Side-chain changes in a minibinder against a Lachnospiraceae MPN domain-containing protein

Target sequence: MAKKQLQSVVELEQNRISIIRTIAVREKSYWNKAKCFCCPEDAAEFAKPLFESADKEYLVVCCLDGKSQPVSMEVVAVGMVNQCLVGMREVFKNAILSNAVSIIVFHNHPSGDSHPSSSDLEISKKLRQAGILIGIEVLDHIVLGDDEFHSIANILNWDSWKENNVII

Starting binder: GDDDDDDDEFSEEFKLRALDLALDFLDAKDEDEVKKAFKKLKKLFKDVDPKAVKEVKQVEESYLKGKADFKALAALFRVLIKR

Structure prediction before any mutation:
């Protein structure tokens, strides 16, 4: 069987279900490099290779265990980030089936500019509400550009990465 | 060994039905869609936890009176999805 590289992300727009399966069998060495996510930068650096050479928007869900360690990474939408309903189901389907404690959602802007659009913020608000309703925390929605990213959790002042207590 | 408390999970198909219904609540645009979603929610609970149907009816009454209780609704869905 020919080994799939990160180029398999480019093939994903042709068969969304097949794309999900392809990413789920990614190499052990990729996963061993991500010990746990303690801040948005950890998550962004982990996800960055998946979006190199991407010429379209991809929505990717990373499922996390109770130690905030990634256990799966799936592409759930291509060029459809603005259609929140379809993306919502696909975001949470694998999280439920994998018994994920939490998730991080990633998407890229092919332009290289990682500033979230109003649509990106609306998607994030729906993701947060759905996570609360379902009981699988959405830690962040990270927008990736060229060597930059934005954490929507920070922009919307979610408590996912931050202690509410004073650091003393 | 004996029975394991962690083995009493709902089926994957059932959890996905609960997911779809949770998303219906988030996207409901009018009272008719809310009513349909609560009808489905009562049906789901009737199959797996009939004594909780009373709680579903109480949450439904709050929604129909315009006093939506998102926290109470979330507690119901966590029963369906995390169990």
């Amino acid at each position: 069987m020919a080994k799939k590289q990160l180029q398999s992300v480019v093939e994903l727009e042709q068969n969304r279900i097949s794309i999900i399966r392809t990413i789920a069998v990614r190499e052990k060495s990729y996963w061993n490099k991500a010990k746990c996510f303690c801040c948005p930068e950890d998550a962004a650096e982990f996800a960055k290779p998946l979006f190199e050479s991407a010429d379209k928007e991809y929505l990717v869900v990373c499922c996390l265990d109770g130690k905030s360690q990634p256990v799966s990474m799936e592409v759930v939408a291509v060029g459809m980030v603005n259609q929140c309903l379809v993306g919502m189901r696909e975001v949470f389907k694998n999280a439920i089936l994998s018994n994920a404690v939490s998730i991080i959602v990633f998407h890229n802007h092919p332009s290289g500019d990682s500033h979230p659009s109003s649509s990106d913020l609306e998607i994030s608000k729906k993701l947060r509400q759905a996570g609360i309703l379902i009981g699988i925390e959405v830690l962040d929605h990270i927008v990736l550009g060229d060597d930059e990213f934005h954490s929507i959790a920070n922009i919307l002042n979610w408590d996912s990465w931050k202690e509410n207590n004073v650091i003393i | 060994g004996d029975d394991d408390d962690d083995d009493d999970e709902f089926s994957e198909e059932f959890k996905l039905r609960a997911l779809d219904l949770a998303l219906d609540f988030l996207d409901a645009k009018d009272e008719d869609e809310v009513k349909k979603a609560f009808k489905k929610l009562k049906k789901l609970f009737k199959d797996v936890d009939p004594k909780a149907v009373k709680e579903v009816k109480q949450v439904e009454e709050s929604y129909l009176k315009g006093k939506a209780d998102f926290k109470a609704l979330a507690a119901l869905f966590r029963v369906l999805i995390k169990r």

The site is a largely hydrophobic, helical surface formed by target M88, F92, I96, L97, A130, I132, L133 and I134, bordered by basic R89, K93 and K126. Binder helix 1 lies across it, with L19 in the middle and D20 paired with target R89, while helix 4 gathers around target L133. The binder has 83 residues, and every target residue named here has a higher number. All structures, and all verdicts on whether a change helps, hurts or leaves binding alone, are computational predictions rather than measurements.

1. E12I+D20W+A22F ranks far worse than the starting binder, which remains the working design. The variant has no reliable pose, so only the old contacts offer clues. Tryptophan cannot make the salt bridge from D20 to target R89, and phenylalanine may be too large where A22 meets L133. E12, which rests on L97, is replaced too.

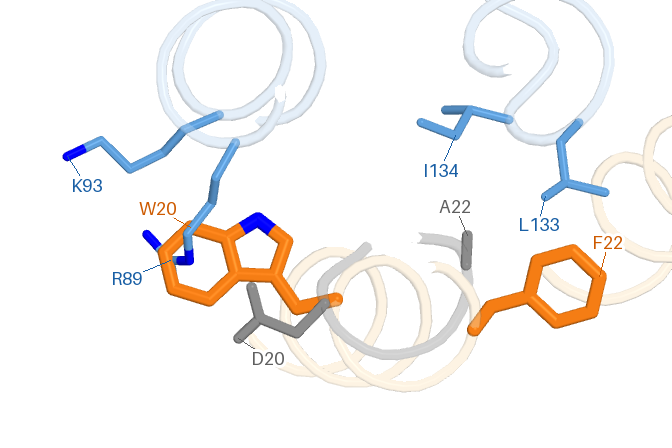
D20W+A22F laid onto the earlier pose near target R89, K93, L133 and I134, with old side chains gray, new ones orange and target residues blue. Each close-up shows one of several predicted models, with close polar atoms joined by dashes; the description keeps to bonds found in a majority of the models.

2. A22F+D27P+I81L is predicted to weaken binding greatly, and no convincing complex emerges. Beyond possible crowding at target L133, proline removes a backbone hydrogen bond donor from helix 1 near K126, and leucine reshapes the side chain lying against I96 and I134. Any of these could contribute.

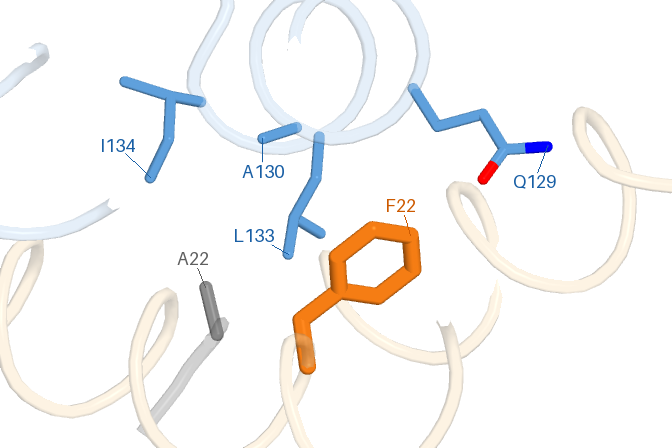
Binder A22F beside target Q129, A130, L133 and I134.

3. With L16Q+L19Q+L73Q, predicted affinity is much lower. In the working design, L16 covers target K93 and L97, L19 reaches R89, F92, K93, I96 and I134, and L73 meets L133. The variant cannot be placed with confidence, plausibly because burying polar amides on this greasy surface costs hydrogen bonds to water.

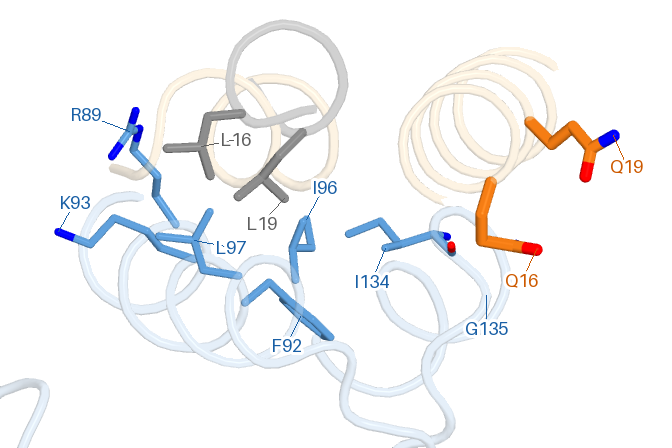
L19Q+L16Q overlaid on the earlier pose, with target R89, F92, K93, I96, L97, I134 and G135.

4. L23F+F70I+F77L is predicted to impair binding severely. F23 adds target F92 and A130 to the leucine's contacts with M88 and R89, and binder D24 gains a salt bridge to R89. I70 loses Q129 and I132, although both it and L77 still touch L133. The added contacts do not rescue the variant; perhaps the ring at 23 fits awkwardly.

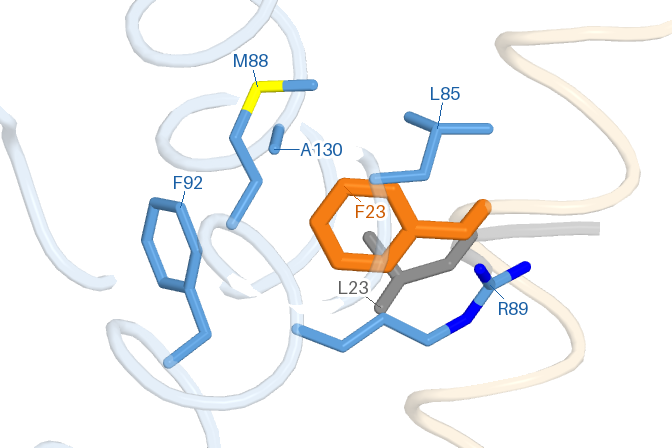
Binder L23F among target L85, M88, R89, F92 and A130.

5. L73R+A74G+K82H ranks much worse and yields no dependable pose. L73 and A74 normally sit against target L133, while K82 only grazes G135. A charge beside that leucine is probably costly, and glycine may loosen helix 4 as well as removing a contacting methyl group.

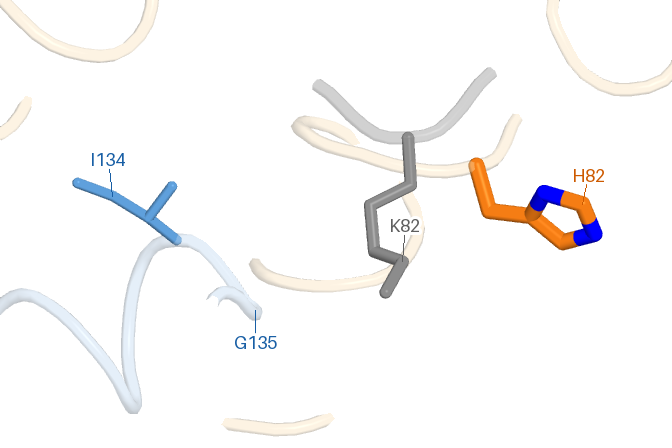
K82H superimposed on the earlier pose, next to target I134 and G135.

6. L26F+L73F+F77Y is predicted to diminish binding sharply. All three original residues touch target L133, with L26 also reaching Q129 and A130. Each replacement is larger, so overcrowding is a reasonable guess, though the modelled complex is too uncertain to confirm it.

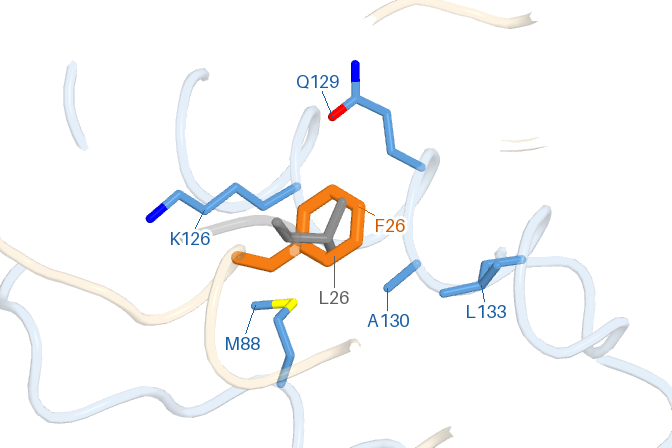
Binder L26F with target M88, K126, Q129, A130 and L133.

7. L23I+F70T+F77L leaves predicted affinity about the same and is not adopted. I23 retains target M88 and R89, and L77 retains L133. T70 gives up the ring's broad contact and merely brushes L133; binder A22 also loses L133, while R78 picks up I134. Neither aromatic ring appears essential in this combination.

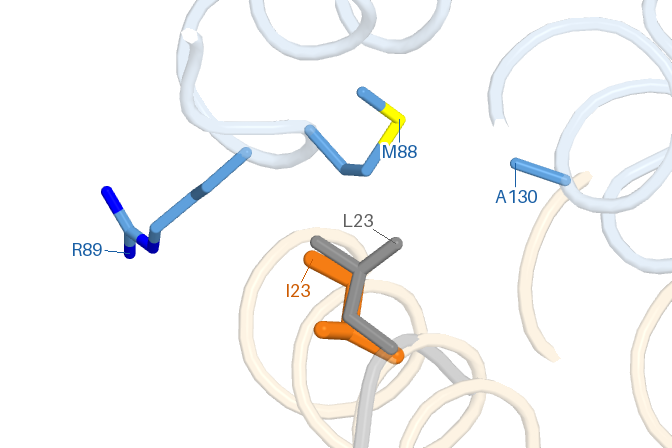
Binder L23I next to target M88, R89 and A130.

8. For L23I+F77A+I81V, predicted affinity is far lower, with no trustworthy pose. Since L23I is tolerated in variant 7, suspicion falls on helix 4. Alanine at 77 and valine at 81 probably leave too little hydrophobic bulk where the original residues cover target L133, I96 and I134.

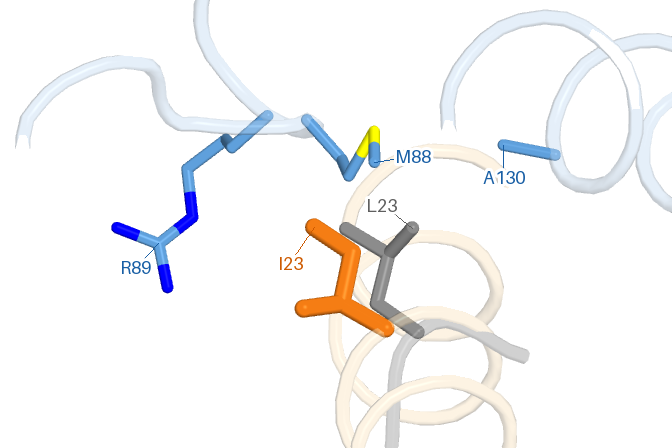
Target M88, R89 and A130 around the binder's L23I change.

9. E12K+L16E+F77L ranks far worse. K12 still lies on target L97 and L77 on L133, but E16 keeps only K93 and loses the leucine's contact with L97. Although glutamate might seem a natural partner for that lysine, no salt bridge appears, and lost hydrophobic cover may be the greater influence.

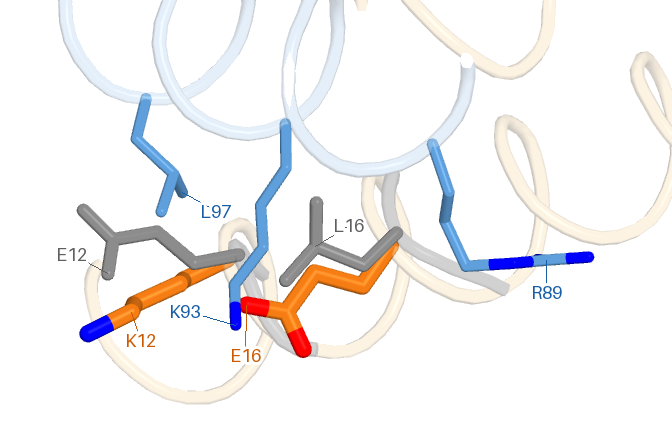
Binder L16E+E12K near target R89, K93 and L97.

10. R17Q+Q58R+R78Q is predicted to strengthen binding. Where R78 simply rests on target G135, Q78 contacts both I134 and G135 and forms a hydrogen bond to the I132 backbone. Elsewhere, binder L16 gains R89 and F70 loses Q129. Positions 17 and 58 make no lasting target contact before or after, so Q78 is the likeliest contributor, though it is not tested alone. All three changes enter the working design.

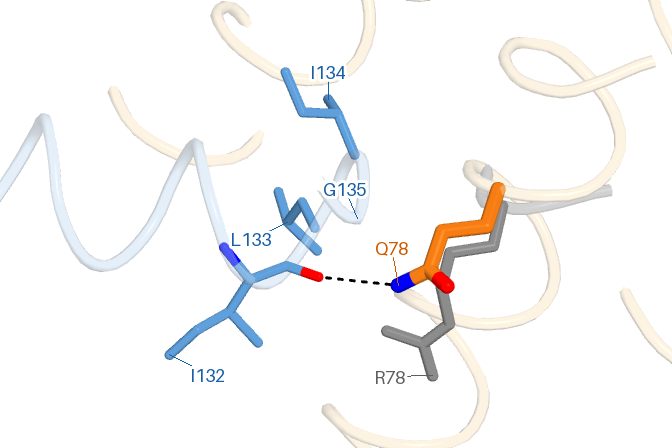
Binder R78Q alongside target I132, L133, I134 and G135.

11. L19K+L26V+K82Y is predicted to impair binding heavily relative to the new working design. The binder shifts: K19 holds target I96 and I134 but loses R89 and F92, and binder E12 and K15 let go of L97 and I96. V26 trades L133 for M88 and K126, while Y82 preserves the hydrogen bond that K82 now makes to the G135 backbone. A positive charge in the hydrophobic center, close to R89, is the most plausible cause.

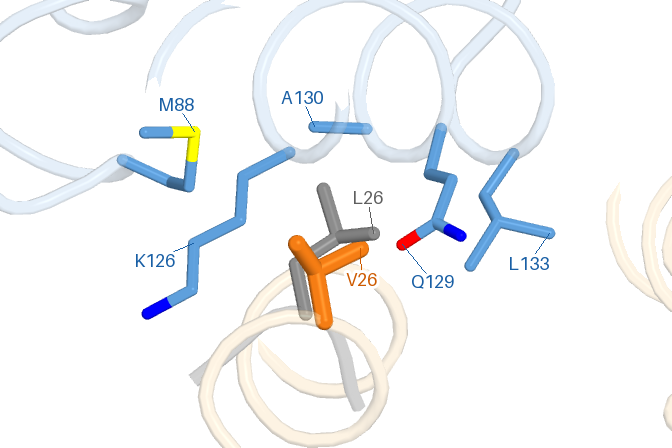
L26V with the old binder laid onto the new pose, showing target M88, K126, Q129, A130 and L133.

12. L16A+L19A+K82F ranks worse. A19 reaches only target I134, leaving R89, F92 and I96, and A16 keeps K93 but loses R89. F82 touches G135 without the hydrogen bond. New polar links from binder D20 and D24 to R89 apparently cannot offset these losses.

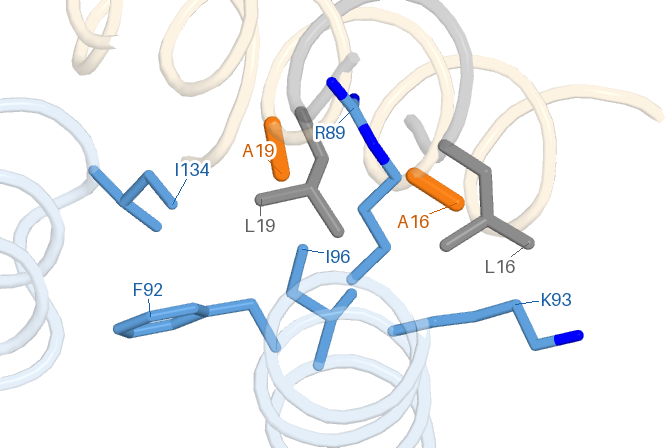
Binder L19A+L16A facing target R89, F92, K93, I96 and I134.

13. E12K+I81L+K82I makes essentially no difference to predicted binding, so the working design stands. K12 keeps target L97, and L81 keeps I96 and I134. I82 has no persistent contact, which suggests that the hydrogen bond from K82 to G135 is dispensable.

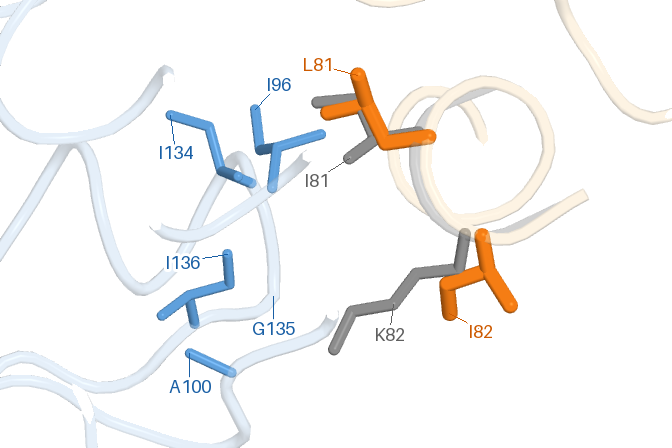
Binder I81L+K82I with target I96, A100, I134, G135 and I136.

14. K15L+A22E+D27A is predicted to weaken binding drastically, and the binder's placement becomes uncertain. A22E puts a carboxylate where a methyl group meets target L133, and D27A removes the working design's salt bridge to K126. Both look unfavorable, but their effects cannot be separated from replacing K15, which lies on I96.

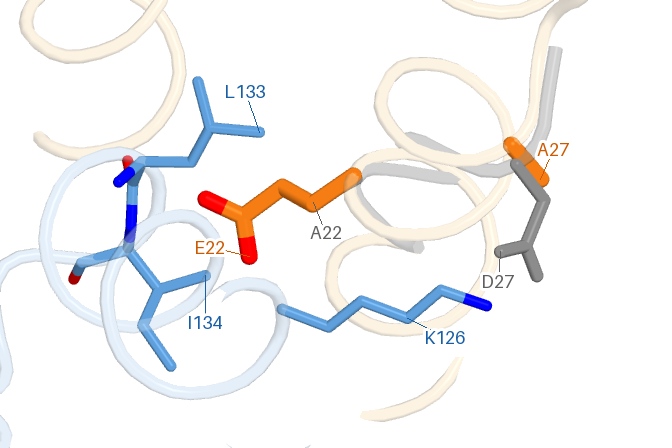
A22E+D27A laid over the earlier pose, beside target K126, L133 and I134.

15. L23I+L26V+F77L is predicted to boost binding. I23 and L77 maintain their predecessors' contacts, while V26 keeps target Q129 and A130 and exchanges L133 for M88 and K126. Binder K15 gains a hydrogen bond to N99 and F70 regains Q129, although L16 loses R89 and K93 and K82 loses its bond to G135. The more compact set may let the helices seat better. L26V also appears in variant 11, so any benefit seems to depend on its company. All three changes are carried forward.

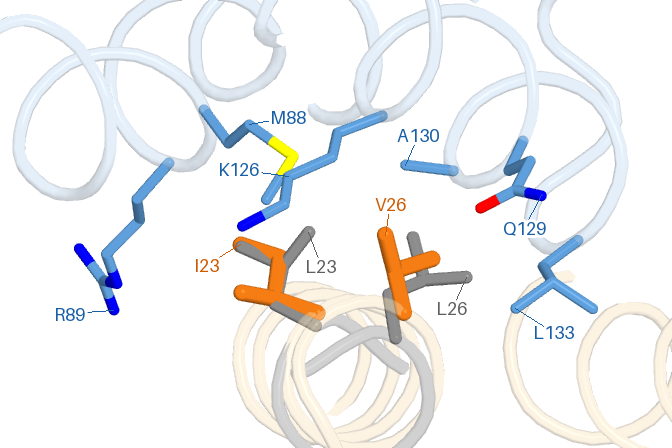
Binder L26V+L23I against target M88, R89, K126, Q129, A130 and L133.

16. With E12R+I23M+V26I, predicted affinity is lower. R12 stays on target L97, but M23 loses R89, and I26 returns to L133 at the expense of M88 and K126. The bond from binder K15 to N99 disappears, while E13 gains a salt bridge to R89. Longer side chains at 23 and 26 may disturb the close fit.

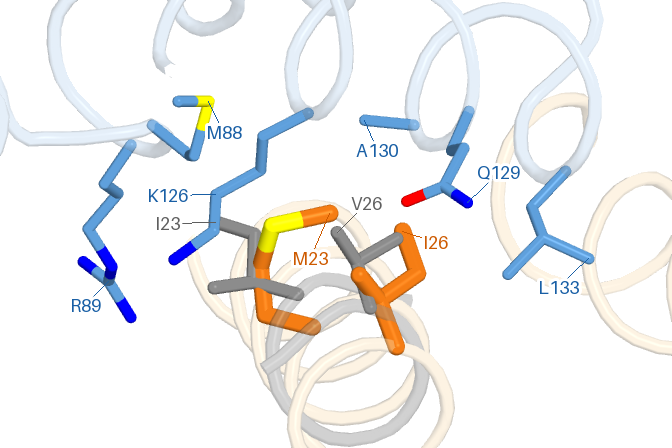
Binder V26I+I23M against target M88, R89, K126, Q129, A130 and L133.

17. L16Y+L19M+V26H ranks much worse, with no credible bound arrangement. Histidine brings a polar ring into the space valine occupies among target M88, K126, Q129 and A130. Tyrosine adds bulk by L97, and methionine makes the central contact more flexible. Poor shape matching is a likely explanation.

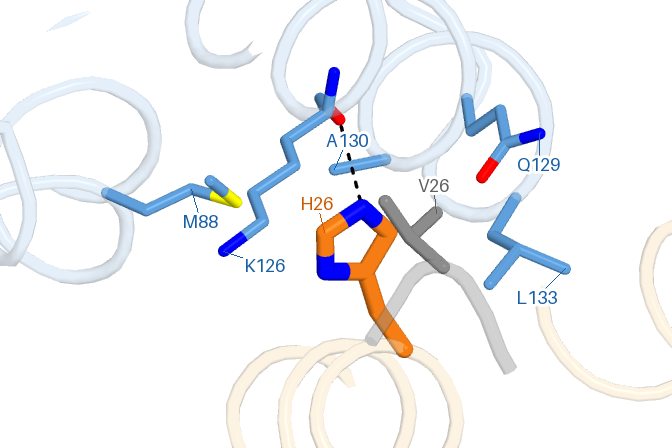
Binder V26H amid target M88, K126, Q129, A130 and L133.

18. D2P+R58K+F70T ranks about level with the working design and is not kept. Positions 2 and 58 have no stable contact with the target in either form. T70 loses target Q129 and I132 and only skims L133. Binder Q78 and K82 gain hydrogen bonds to the backbone of L133 and G135, while K15 loses its bond to N99. As in variant 7, the ring at 70 seems replaceable.

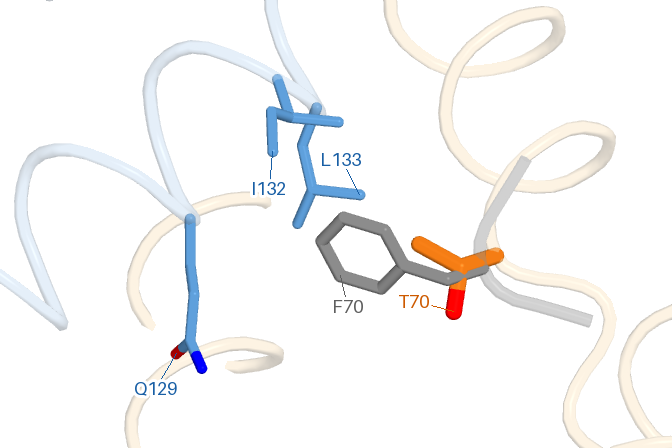
Binder F70T near target Q129, I132 and L133.

The best design overall is variant 15, which carries R17Q+L23I+L26V+Q58R+F77L+R78Q. It ranks better than the start and has a confidently predicted interface.

Final sequence: GDDDDDDDEFSEEFKLQALDLAIDFVDAKDEDEVKKAFKKLKKLFKDVDPKAVKEVKRVEESYLKGKADFKALAALLQVLIKR

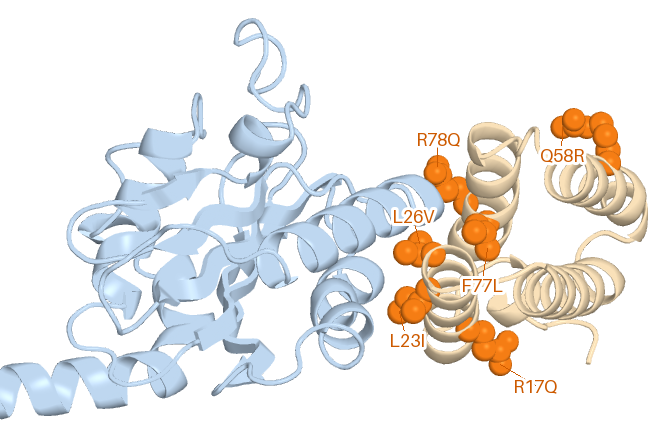
The whole final complex, with the target pale blue, the binder pale orange and side chains that differ from the start as orange spheres.

The predictions favor a closely fitted aliphatic face on helix 1. That means leucine at binder position 19 against target F92, I96 and I134, leucine at 16 by L97, a small alanine at 22 by L133, and compact I23 and V26 toward M88. On helix 4, they favor L73, A74 and a leucine or phenylalanine at 77 around target L133, with isoleucine or leucine at 81 over I96 and I134.

Around the rim, the preferred model pairs binder D20 and D27 with target R89 and K126, K15 with N99, and Q78 with the I132 backbone. Positions 12, 70 and 82 appear more forgiving. The predictions argue against charged or polar residues at 16, 19, 22 and 73, new rings at 22, 23 and 26, trimming 19 or 77 to alanine, and proline or glycine in the contacting helices. Because the changes all come in groups, these preferences for individual positions remain inferences.